Mutating an antibody against the flagellar protein FliT

The target is FliT from Noviherbaspirillum: MAMSSEEVIRLYENVSTLTRQMLTAARSNDWDALHRLEQACADQVEVLRHGQPAPALPAELRARKVRLLQSILADDREIRNITEPSLHQLSRLLQGVAQRPSQRDGHNGHGGHNGHSGHKG

The starting binder is an antibody Fv: VH: QVQLQQSGAEVMKPGASVKISCKGTGYNVLAYIMEWVKQRPGHGLERIGEIRLFNGKTNYNEKFRGKATFTADKSSKTAYMQLSSLTSEDSAVYYCARPGLFTRSMDYWGQGTSVTVSS VL: DVLMTQTPLSLPVSLGDQASISCRSSQSLLSSNGSSLLEWYLQKPGQSPKLLIYKASNRASGVPDRFSGSGSGTDFTLKISRVEAEDLGVYYCFQDLHSPYTFGGGTKLEIK

Co-folded model of the target and the binder:
């Protein structure tokens, strides 16, 4: 699918707005909203990946794309900071319950980004 | 300007199948979900389910599983709903609607397609 | 399924009257952030439904300020401060918190 330059920029703008709203949802522990927004964001990204035609963006739109990407990456990093510490904390607590004192400590527990879902649908 | 154009009215016999189309224009159709809604006289509105046009993934209200089948043609920017094994209870106006990205509210609706099932 | 009960089923009015329409859900529509995921739609005669209100109280773009939504949890109200002819039609509430998402049965606003 060929997209116009304006359609491509609109998709980046949509992703930027969605990641901002995801950050707000993460900060307020609104896991249903976070999941719904994450799905909408993934849909936009898939359209970008699928329909990324060769036409070079004009210089102005390339600069706008760069600024949007910087914002998106900053928001994504902050969302990960909010969600990853909770997942790490729970993983270490569960490992502690499963492990008994006869072993030396030094266990590296890394749970990743999954296990946060509270949504239905 | 966003528009959803649906196919015309259908008169069908019981047991047949019918396929309704919904073509989107004026926006990036692949970037949005398309929803389907049934309106039977005296029964109000019922949400049937949704399809993502870019990958064809569907989600149905369980009441309509087996009755409704969603498909999409990405090149023509058209969503389809097929209704199978028609009965008089399938006589209704069917709408396509586009939810927004941020609120899921159905901001734009097609004009509706009347399906009449009669013997 | 969440049952959405609207009252009244029919609401005859004179132009200029205030109108009030109720929607009650069988389960709370309160999301984890405190928003109630309740919408109002108007279907004018011969037309498709149009969004009026989302998240219980927020007016959609272009909706006149004579429309206001209120309520939380399970009880919701749509008010029209002064009914105009273009407000006539059927009003539906809709919930999108609990799958399957469901509409109310509708309230017909009509002239006396």
């Amino acid at each position: 699918m060929a997209m116009s330059s304006e359609e491509v920029i609109r998709l980046y703008e949509n992703v930027s707005t969605l990641t901002r709203q995801m950050l707000t949802a993460a900060r307020s522990n609104d896991w249903d909203a976070l999941h719904r927004l994450e799905q909408a964001c993934a849909d936009q990204v898939e359209v970008l990946r699928h329909g990324q035609p060769a036409p070079a963006l004009p210089a102005e739109l390339r600069a706008r794309k760069v600024r949007l990407l910087q914002s998106i990456l900053a928001d994504d990093r902050e969302i990960r900071n909010i969600t990853e510490p909770s997942l790490h904390q729970l993983s270490r607590l569960l490992q502690g319950v499963a492990q008994r004192p006869s072993q030396r400590d030094g266990h590296n527990g890394h749970g990743g980004h999954n296990g946060h879902s509270g949504h239905k649908g | 300007q966003v528009q959803l154009q649906q196919s015309g009215a259908e008169v069908m016999k019981p047991g047949a199948s019918v396929k309704i189309s919904c073509k989107g224009t004026g926006y990036n159709v692949l970037a949005y979900i398309m929803e389907w809604v049934k309106q039977r006289p005296g029964h109000g509105l019922e949400r049937i389910g949704e399809i993502r046009l870019f990958n064809g993934k569907t989600n149905y209200n369980e009441k309509f599983r087996g009755k409704a089948t969603f498909t999409a043609d990405k090149s023509s920017k058209t969503a389809y709903m097929q209704l199978s094994s028609l009965t008089s209870e399938d006589s209704a106006v069917y709408y396509c609607a586009r939810p927004g990205l941020f609120t899921r509210s159905m901001d734009y609706w097609g004009q509706g397609t009347s399906v009449t099932v009669s013997s | 399924d969440v049952l959405m009960t609207q009252t009244p089923l029919s609401l005859p009015v004179s132009l200029g009257d205030q109108a009030s329409i109720s929607c009650r859900s069988s389960q709370s529509l309160l999301s984890s952030n405190g928003s109630s995921l309740l919408e109002w739609y108007l279907q004018k005669p011969g037309q498709s439904p149009k969004l009026l209100i989302y998240k219980a109280s927020n007016r959609a773009s272009g909706v006149p300020d004579r429309f206001s939504g209120s309520g939380s949890g399970t009880d919701f109200t749509l008010k029209i401060s002064r009914v105009e002819a273009e407000d006539l039609g059927v009003y539906y509430c809709f919930q999108d918190l609990h799958s399957p998402y469901t509409f109310g049965g509708g309230t017909k606003l009509e002239i006396k």

The site is mostly helical. Heavy Leu101 and Phe102 in CDR-H3 rest against target Asn14, Thr17, Leu18, Gln21 and Gln44, while heavy Arg104 lies close to the like-charged target Arg36. In CDR-H2, heavy Phe54 covers target Asp43, Glu46 and Val47, and heavy Arg52 forms a salt bridge with that aspartate. CDR-L1 meets a target loop at Asp30. Numbering runs sequentially along each chain and follows no antibody scheme.

All structures and binding effects here come from computation, not experiment. Each step mutates the working design, the best one so far.

Step 1. Heavy Phe54 to Tyr brings a large predicted loss. The phenyl ring lies against target Asp43, Glu46 and Val47, but the variant cannot be placed on the target with confidence. Since only a hydroxyl is added, this spot may lack room for it or make it costly to bury.

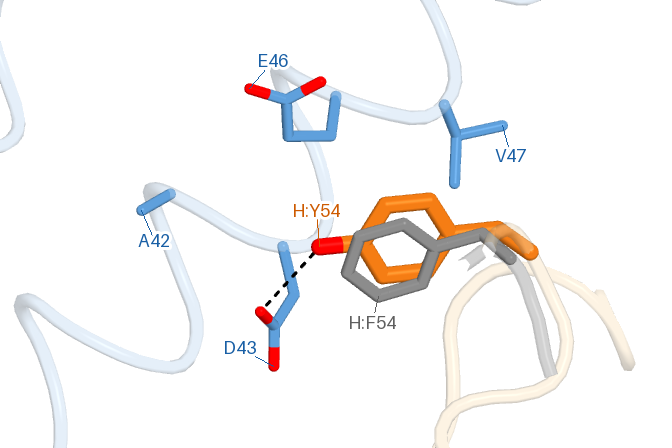
Heavy Phe54 to Tyr beside target Asp43, Glu46 and Val47, with the old side chain gray, the new one orange and target residues blue. Throughout, dashed lines are the polar contacts of just the one model drawn; the text goes by what most predictions agree on, which may be fewer bonds.

Step 2. With heavy Gly100 to Ala and light Asp96 to Asn, predicted affinity decreases. Neither residue at heavy 100 keeps a steady contact, but light 96 loses its backbone hydrogen bond to target Arg36, and the antibody sits differently. Removing a negative charge near that arginine could be responsible, as could restricting the CDR-H3 backbone.

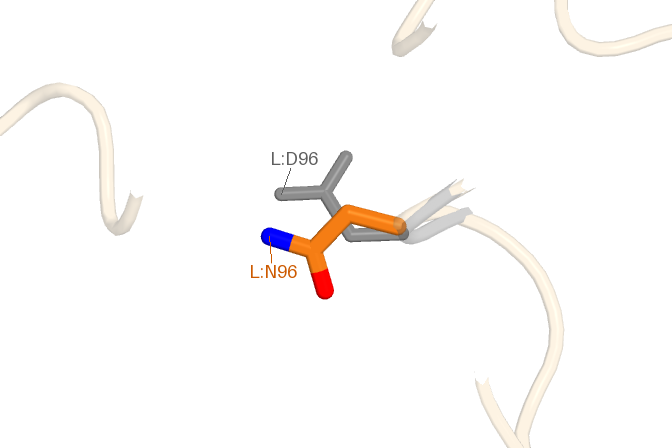
Light Asp96 to Asn, with the old binder laid onto the new pose and no target residue near enough to draw.

Step 3. Pairing heavy Ala31 to Thr with heavy Asn59 to Tyr is predicted to be very harmful. The alanine backbone hydrogen-bonds to target Gln44, whereas the asparagine has no lasting contact. No reliable complex emerges for the variant, and either larger side chain might crowd the interface.

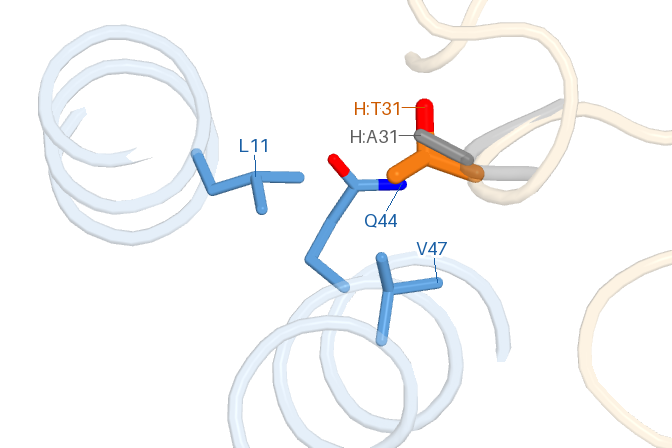
Heavy Ala31 to Thr, overlaid on the earlier pose near target Leu11, Gln44 and Val47.

Step 4. Light Ser32 to Pro and light Asn33 to Ser give a predicted gain. Both old residues hydrogen-bond to target Asp30. Now the proline rests against it, while the new serine keeps both a hydrogen bond and close contact. Proline may steady CDR-L1 enough to offset the lost bond between light Asp96 and target Arg36, though the two effects are not separated. Both mutations enter the working design.

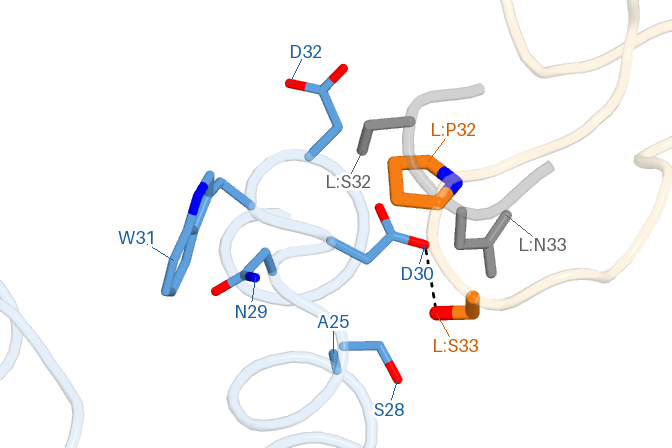
Light Ser32 to Pro and Asn33 to Ser beside target Ser28, Asn29 and Asp30.

Step 5. Predicted affinity decreases with light Ser31 to Tyr and light Pro32 to Ser. The tyrosine reaches target Asp32, but the serine only grazes the loop where proline sat. Light Asp96 gains a salt bridge to target Arg36, while heavy Arg52 and Phe54 lose their packing against target Gln39 and His50. The new contacts apparently do not repay those given up.

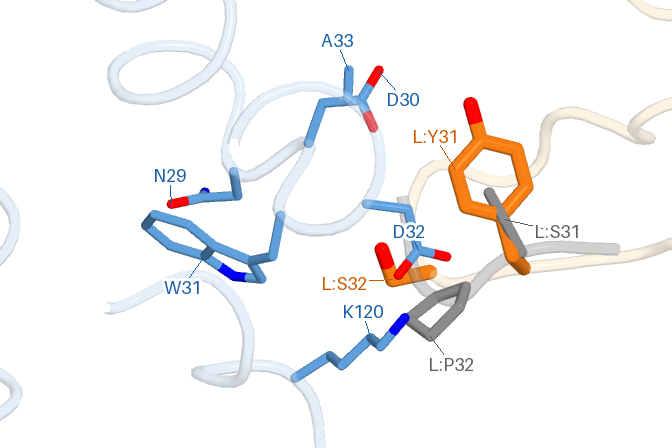
Light Ser31 to Tyr and Pro32 to Ser near target Asp30, Trp31 and Asp32, with the old binder laid onto the new pose.

Step 6. Heavy Arg104 to Trp with light Ser33 to Arg is predicted to be harmful. Tryptophan removes the positive charge beside target Arg36 and lies against target Ala33, Arg36 and Leu37. However, light 33 switches its hydrogen bond from target Asp30 to Ser28, and heavy Phe102 loses target Gln21. These changes may outweigh any relief of repulsion.

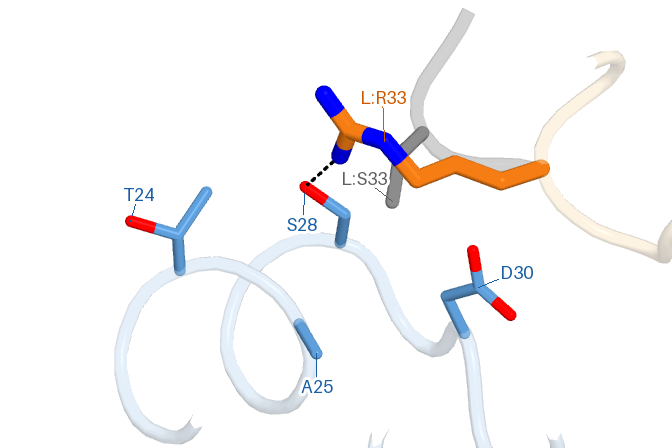
Light Ser33 to Arg near target Ser28 and Asp30.

Step 7. Heavy Phe102 to Tyr and light Ser35 to Asn increase predicted affinity. Tyrosine keeps the ring contacts with target Thr17, Leu18 and Gln21 and the backbone hydrogen bond to target Arg36. Light 35 has no steady contact before or after, so the contacts do not explain the gain. Both mutations are carried forward.

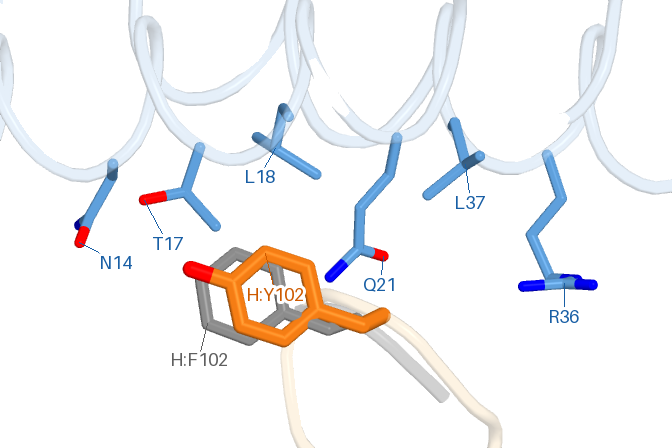
Heavy Phe102 to Tyr among target Thr17, Leu18, Gln21 and Arg36.

Step 8. Light Pro32 to Ser and light Ser33 to Asn produce a predicted loss. The restored serine hydrogen-bonds to the backbone of target Asn29 and Trp31, and the asparagine holds target Asp30. As in step 5, which also removes the proline, CDR-H2 loses packing against target Gln39 and His50. This suggests that CDR-L1 influences how the heavy chain is seated.

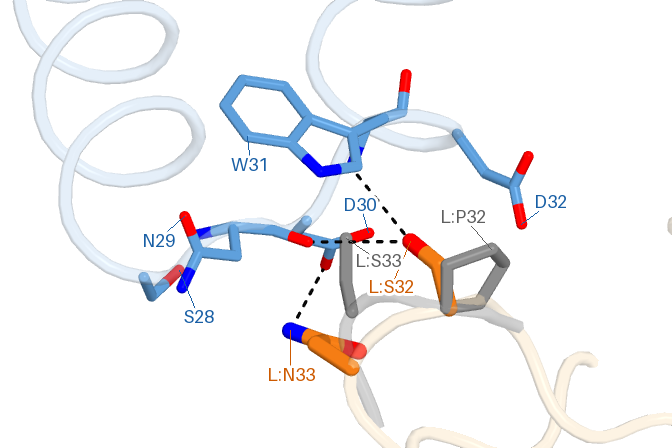
Light Pro32 to Ser and Ser33 to Asn near target Asn29, Asp30 and Trp31, with the old binder laid onto the new pose.

Step 9. A large predicted loss follows heavy Phe54 to Ala and heavy Leu101 to Gln. In the working design, the ring covers target Glu46, Val47 and His50, and the leucine meets target Asn14 and Gln44. The variant has no dependable placement, plausibly because it gives up hydrophobic surface at both patches.

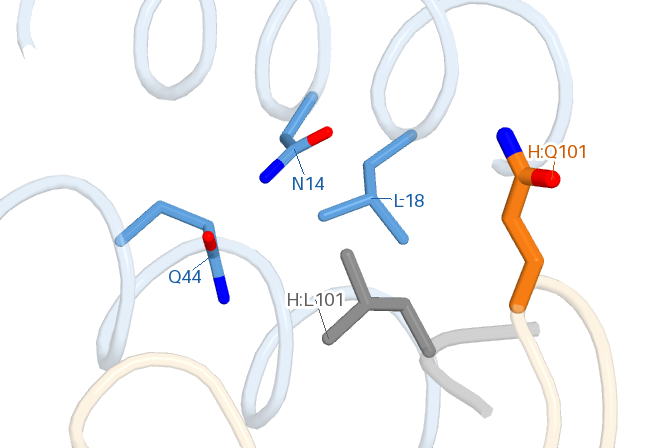
Heavy Leu101 to Gln, overlaid on the earlier pose near target Asn14, Leu18 and Gln44.

Step 10. With heavy Asn28 to Met and heavy Leu101 to Tyr, predicted affinity decreases sharply. Methionine reaches target Glu7, Arg10 and Leu11, while tyrosine leaves target Gln44 for Thr17 and hydrogen-bonds to target Asn14. The antibody shifts, gaining a salt bridge from heavy Lys77 to target Glu7, but heavy Tyr102 loses target Leu18 and light Pro32 loses target Asp30. The bulky new ring may push the other loops out of place.

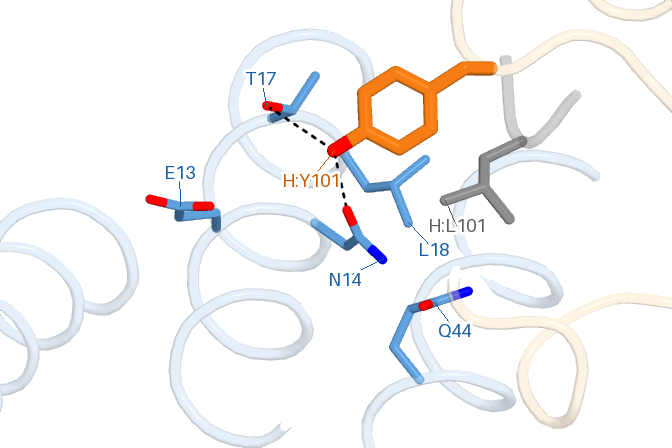
Heavy Leu101 to Tyr beside target Asn14, Thr17, Leu18 and Gln44.

Step 11. Heavy Tyr102 to His together with light Pro32 to Asp is predicted to be strongly harmful. Of the tyrosine's partners, histidine retains only target Gln21, and the new aspartate sits near the negatively charged target Asp32. Lost packing and repulsion probably both contribute, despite a new salt bridge between light Asp96 and target Arg36.

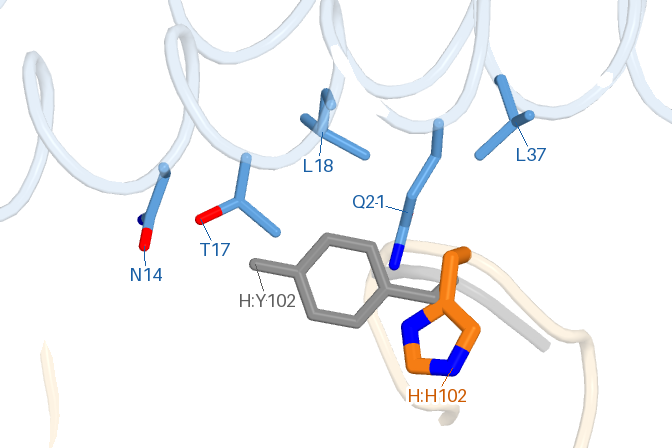
Heavy Tyr102 to His near target Thr17, Leu18 and Gln21.

Step 12. Heavy Phe54 to Tyr and heavy Leu101 to His cause a large predicted loss. More polar side chains replace those lying against target Val47 and Gln44, and the complex cannot be modelled confidently. The tyrosine alone is damaging in step 1, so little can be learned about the histidine.

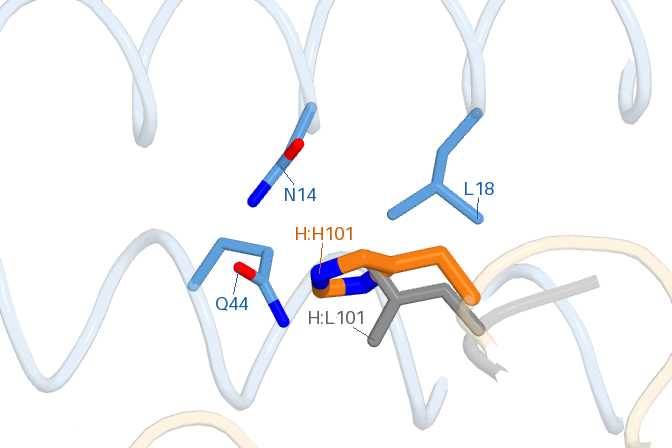
Heavy Leu101 to His, overlaid on the earlier pose near target Asn14, Leu18 and Gln44.

Step 13. Heavy Ala31 to Pro greatly decreases predicted affinity. The alanine bonds to target Gln44 through its backbone, and the variant finds no convincing pose. Proline restricts backbone angles and lacks an amide hydrogen, so it may distort the part of CDR-H1 that makes this bond.

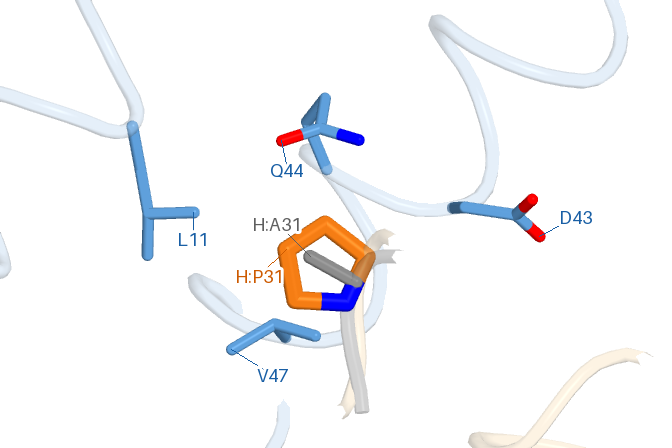
Heavy Ala31 to Pro, overlaid on the earlier pose near target Asp43, Gln44 and Val47.

Step 14. On its own, heavy Tyr102 to Asn is predicted to be very harmful. Asparagine touches and hydrogen-bonds to target Gln21, but the contacts with target Thr17, Leu18 and Arg36 disappear. A small polar group seems a poor substitute for a broad ring lying across the helix.

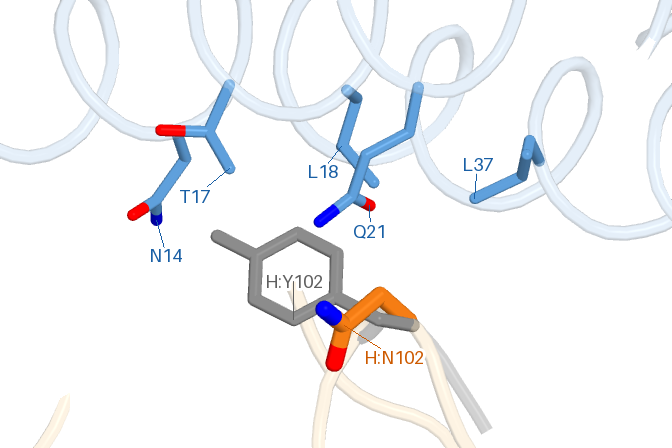
Heavy Tyr102 to Asn beside target Thr17, Leu18 and Gln21.

Step 15. Combining heavy Lys57 to Gln with heavy Tyr102 to Asn gives a large predicted loss. The lysine has no steady partner on the target, and the variant's placement is uncertain. Removing the ring could account for the result, as in step 14, leaving the effect of the glutamine unknown.

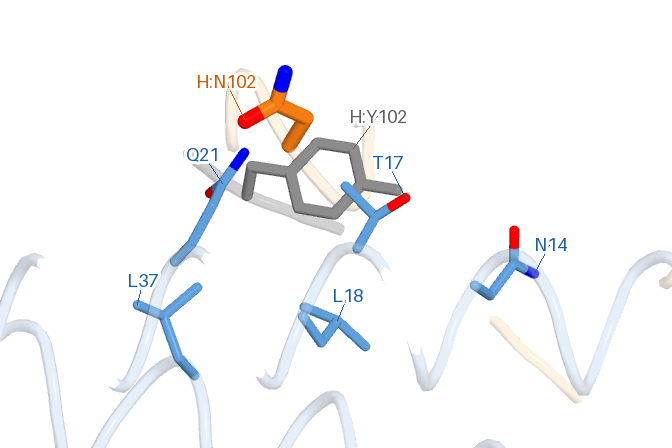
Heavy Tyr102 to Asn, overlaid on the earlier pose near target Thr17, Leu18 and Gln21.

Step 16. Heavy Asn28 to Val is predicted to be helpful. Asparagine only brushes target Met3, Leu11 and Val47, whereas valine settles against target Glu7 and Leu11. A compact nonpolar side chain probably suits the leucine and the carbon stem of the glutamate. The mutation joins the working design.

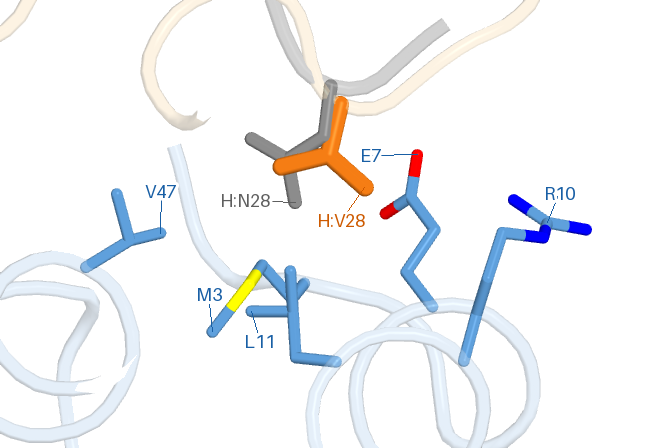
Heavy Asn28 to Val among target Met3, Glu7, Leu11 and Val47.

Step 17. With heavy Val28 to Asn and light Ser33 to Lys, predicted affinity decreases steeply. Heavy 28 returns to glancing contact. The lysine lies against target Ser28 and Asp30 but neither keeps the serine's hydrogen bond nor forms a salt bridge. The antibody shifts and light Pro32 loses target Asp30, so both ends of the interface appear to suffer.

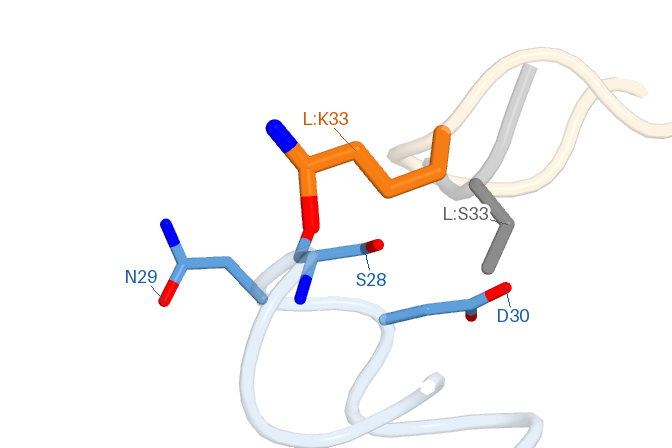
Light Ser33 to Lys beside target Ser28, Asn29 and Asp30.

The best design is the one from step 16, carrying heavy Asn28 to Val and Phe102 to Tyr, and light Ser32 to Pro, Asn33 to Ser and Ser35 to Asn. It shows a large predicted gain over the start, with a confidently modelled interface.

Its sequence is: VH: QVQLQQSGAEVMKPGASVKISCKGTGYVVLAYIMEWVKQRPGHGLERIGEIRLFNGKTNYNEKFRGKATFTADKSSKTAYMQLSSLTSEDSAVYYCARPGLYTRSMDYWGQGTSVTVSS VL: DVLMTQTPLSLPVSLGDQASISCRSSQSLLSPSGNSLLEWYLQKPGQSPKLLIYKASNRASGVPDRFSGSGSGTDFTLKISRVEAEDLGVYYCFQDLHSPYTFGGGTKLEIK

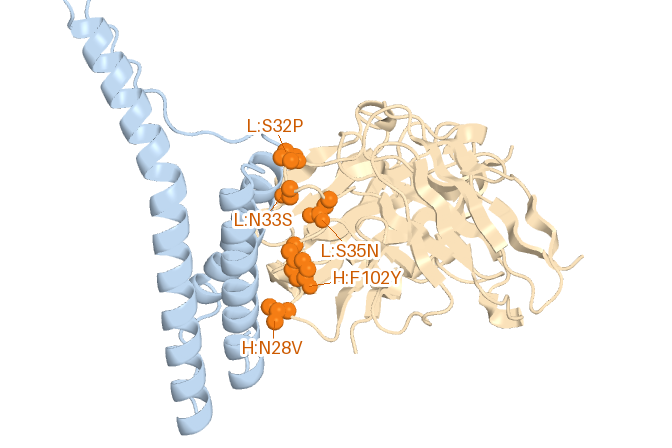
The final complex, with the target pale blue, the binder pale orange and side chains that differ from the start as orange spheres.

Against FliT, the predictions favor nonpolar and aromatic side chains fitted to the helices. Heavy 102 does best with a large ring, Tyr or Phe, over target Thr17, Leu18 and Gln21. Heavy 54 favors Phe against target Glu46, Val47 and His50, and heavy 28 favors Val beside target Leu11. Leu remains the choice at heavy 101, although its replacements are tested only alongside other mutations.

Around these, the favored design keeps the backbone bond from heavy Ala31 to target Gln44, the salt bridge from heavy Arg52 to target Asp43, and the compact light Pro32 and Ser33 pair at target Asp30. The predictions argue against a hydroxyl on the ring at heavy 54, proline at heavy 31 and smaller polar residues at heavy 102. On weaker evidence from paired mutations, they also disfavor an acid at light 32 and long basic residues at light 33. Added hydrogen bonds or salt bridges bring no predicted gain here when they come at the cost of this packing.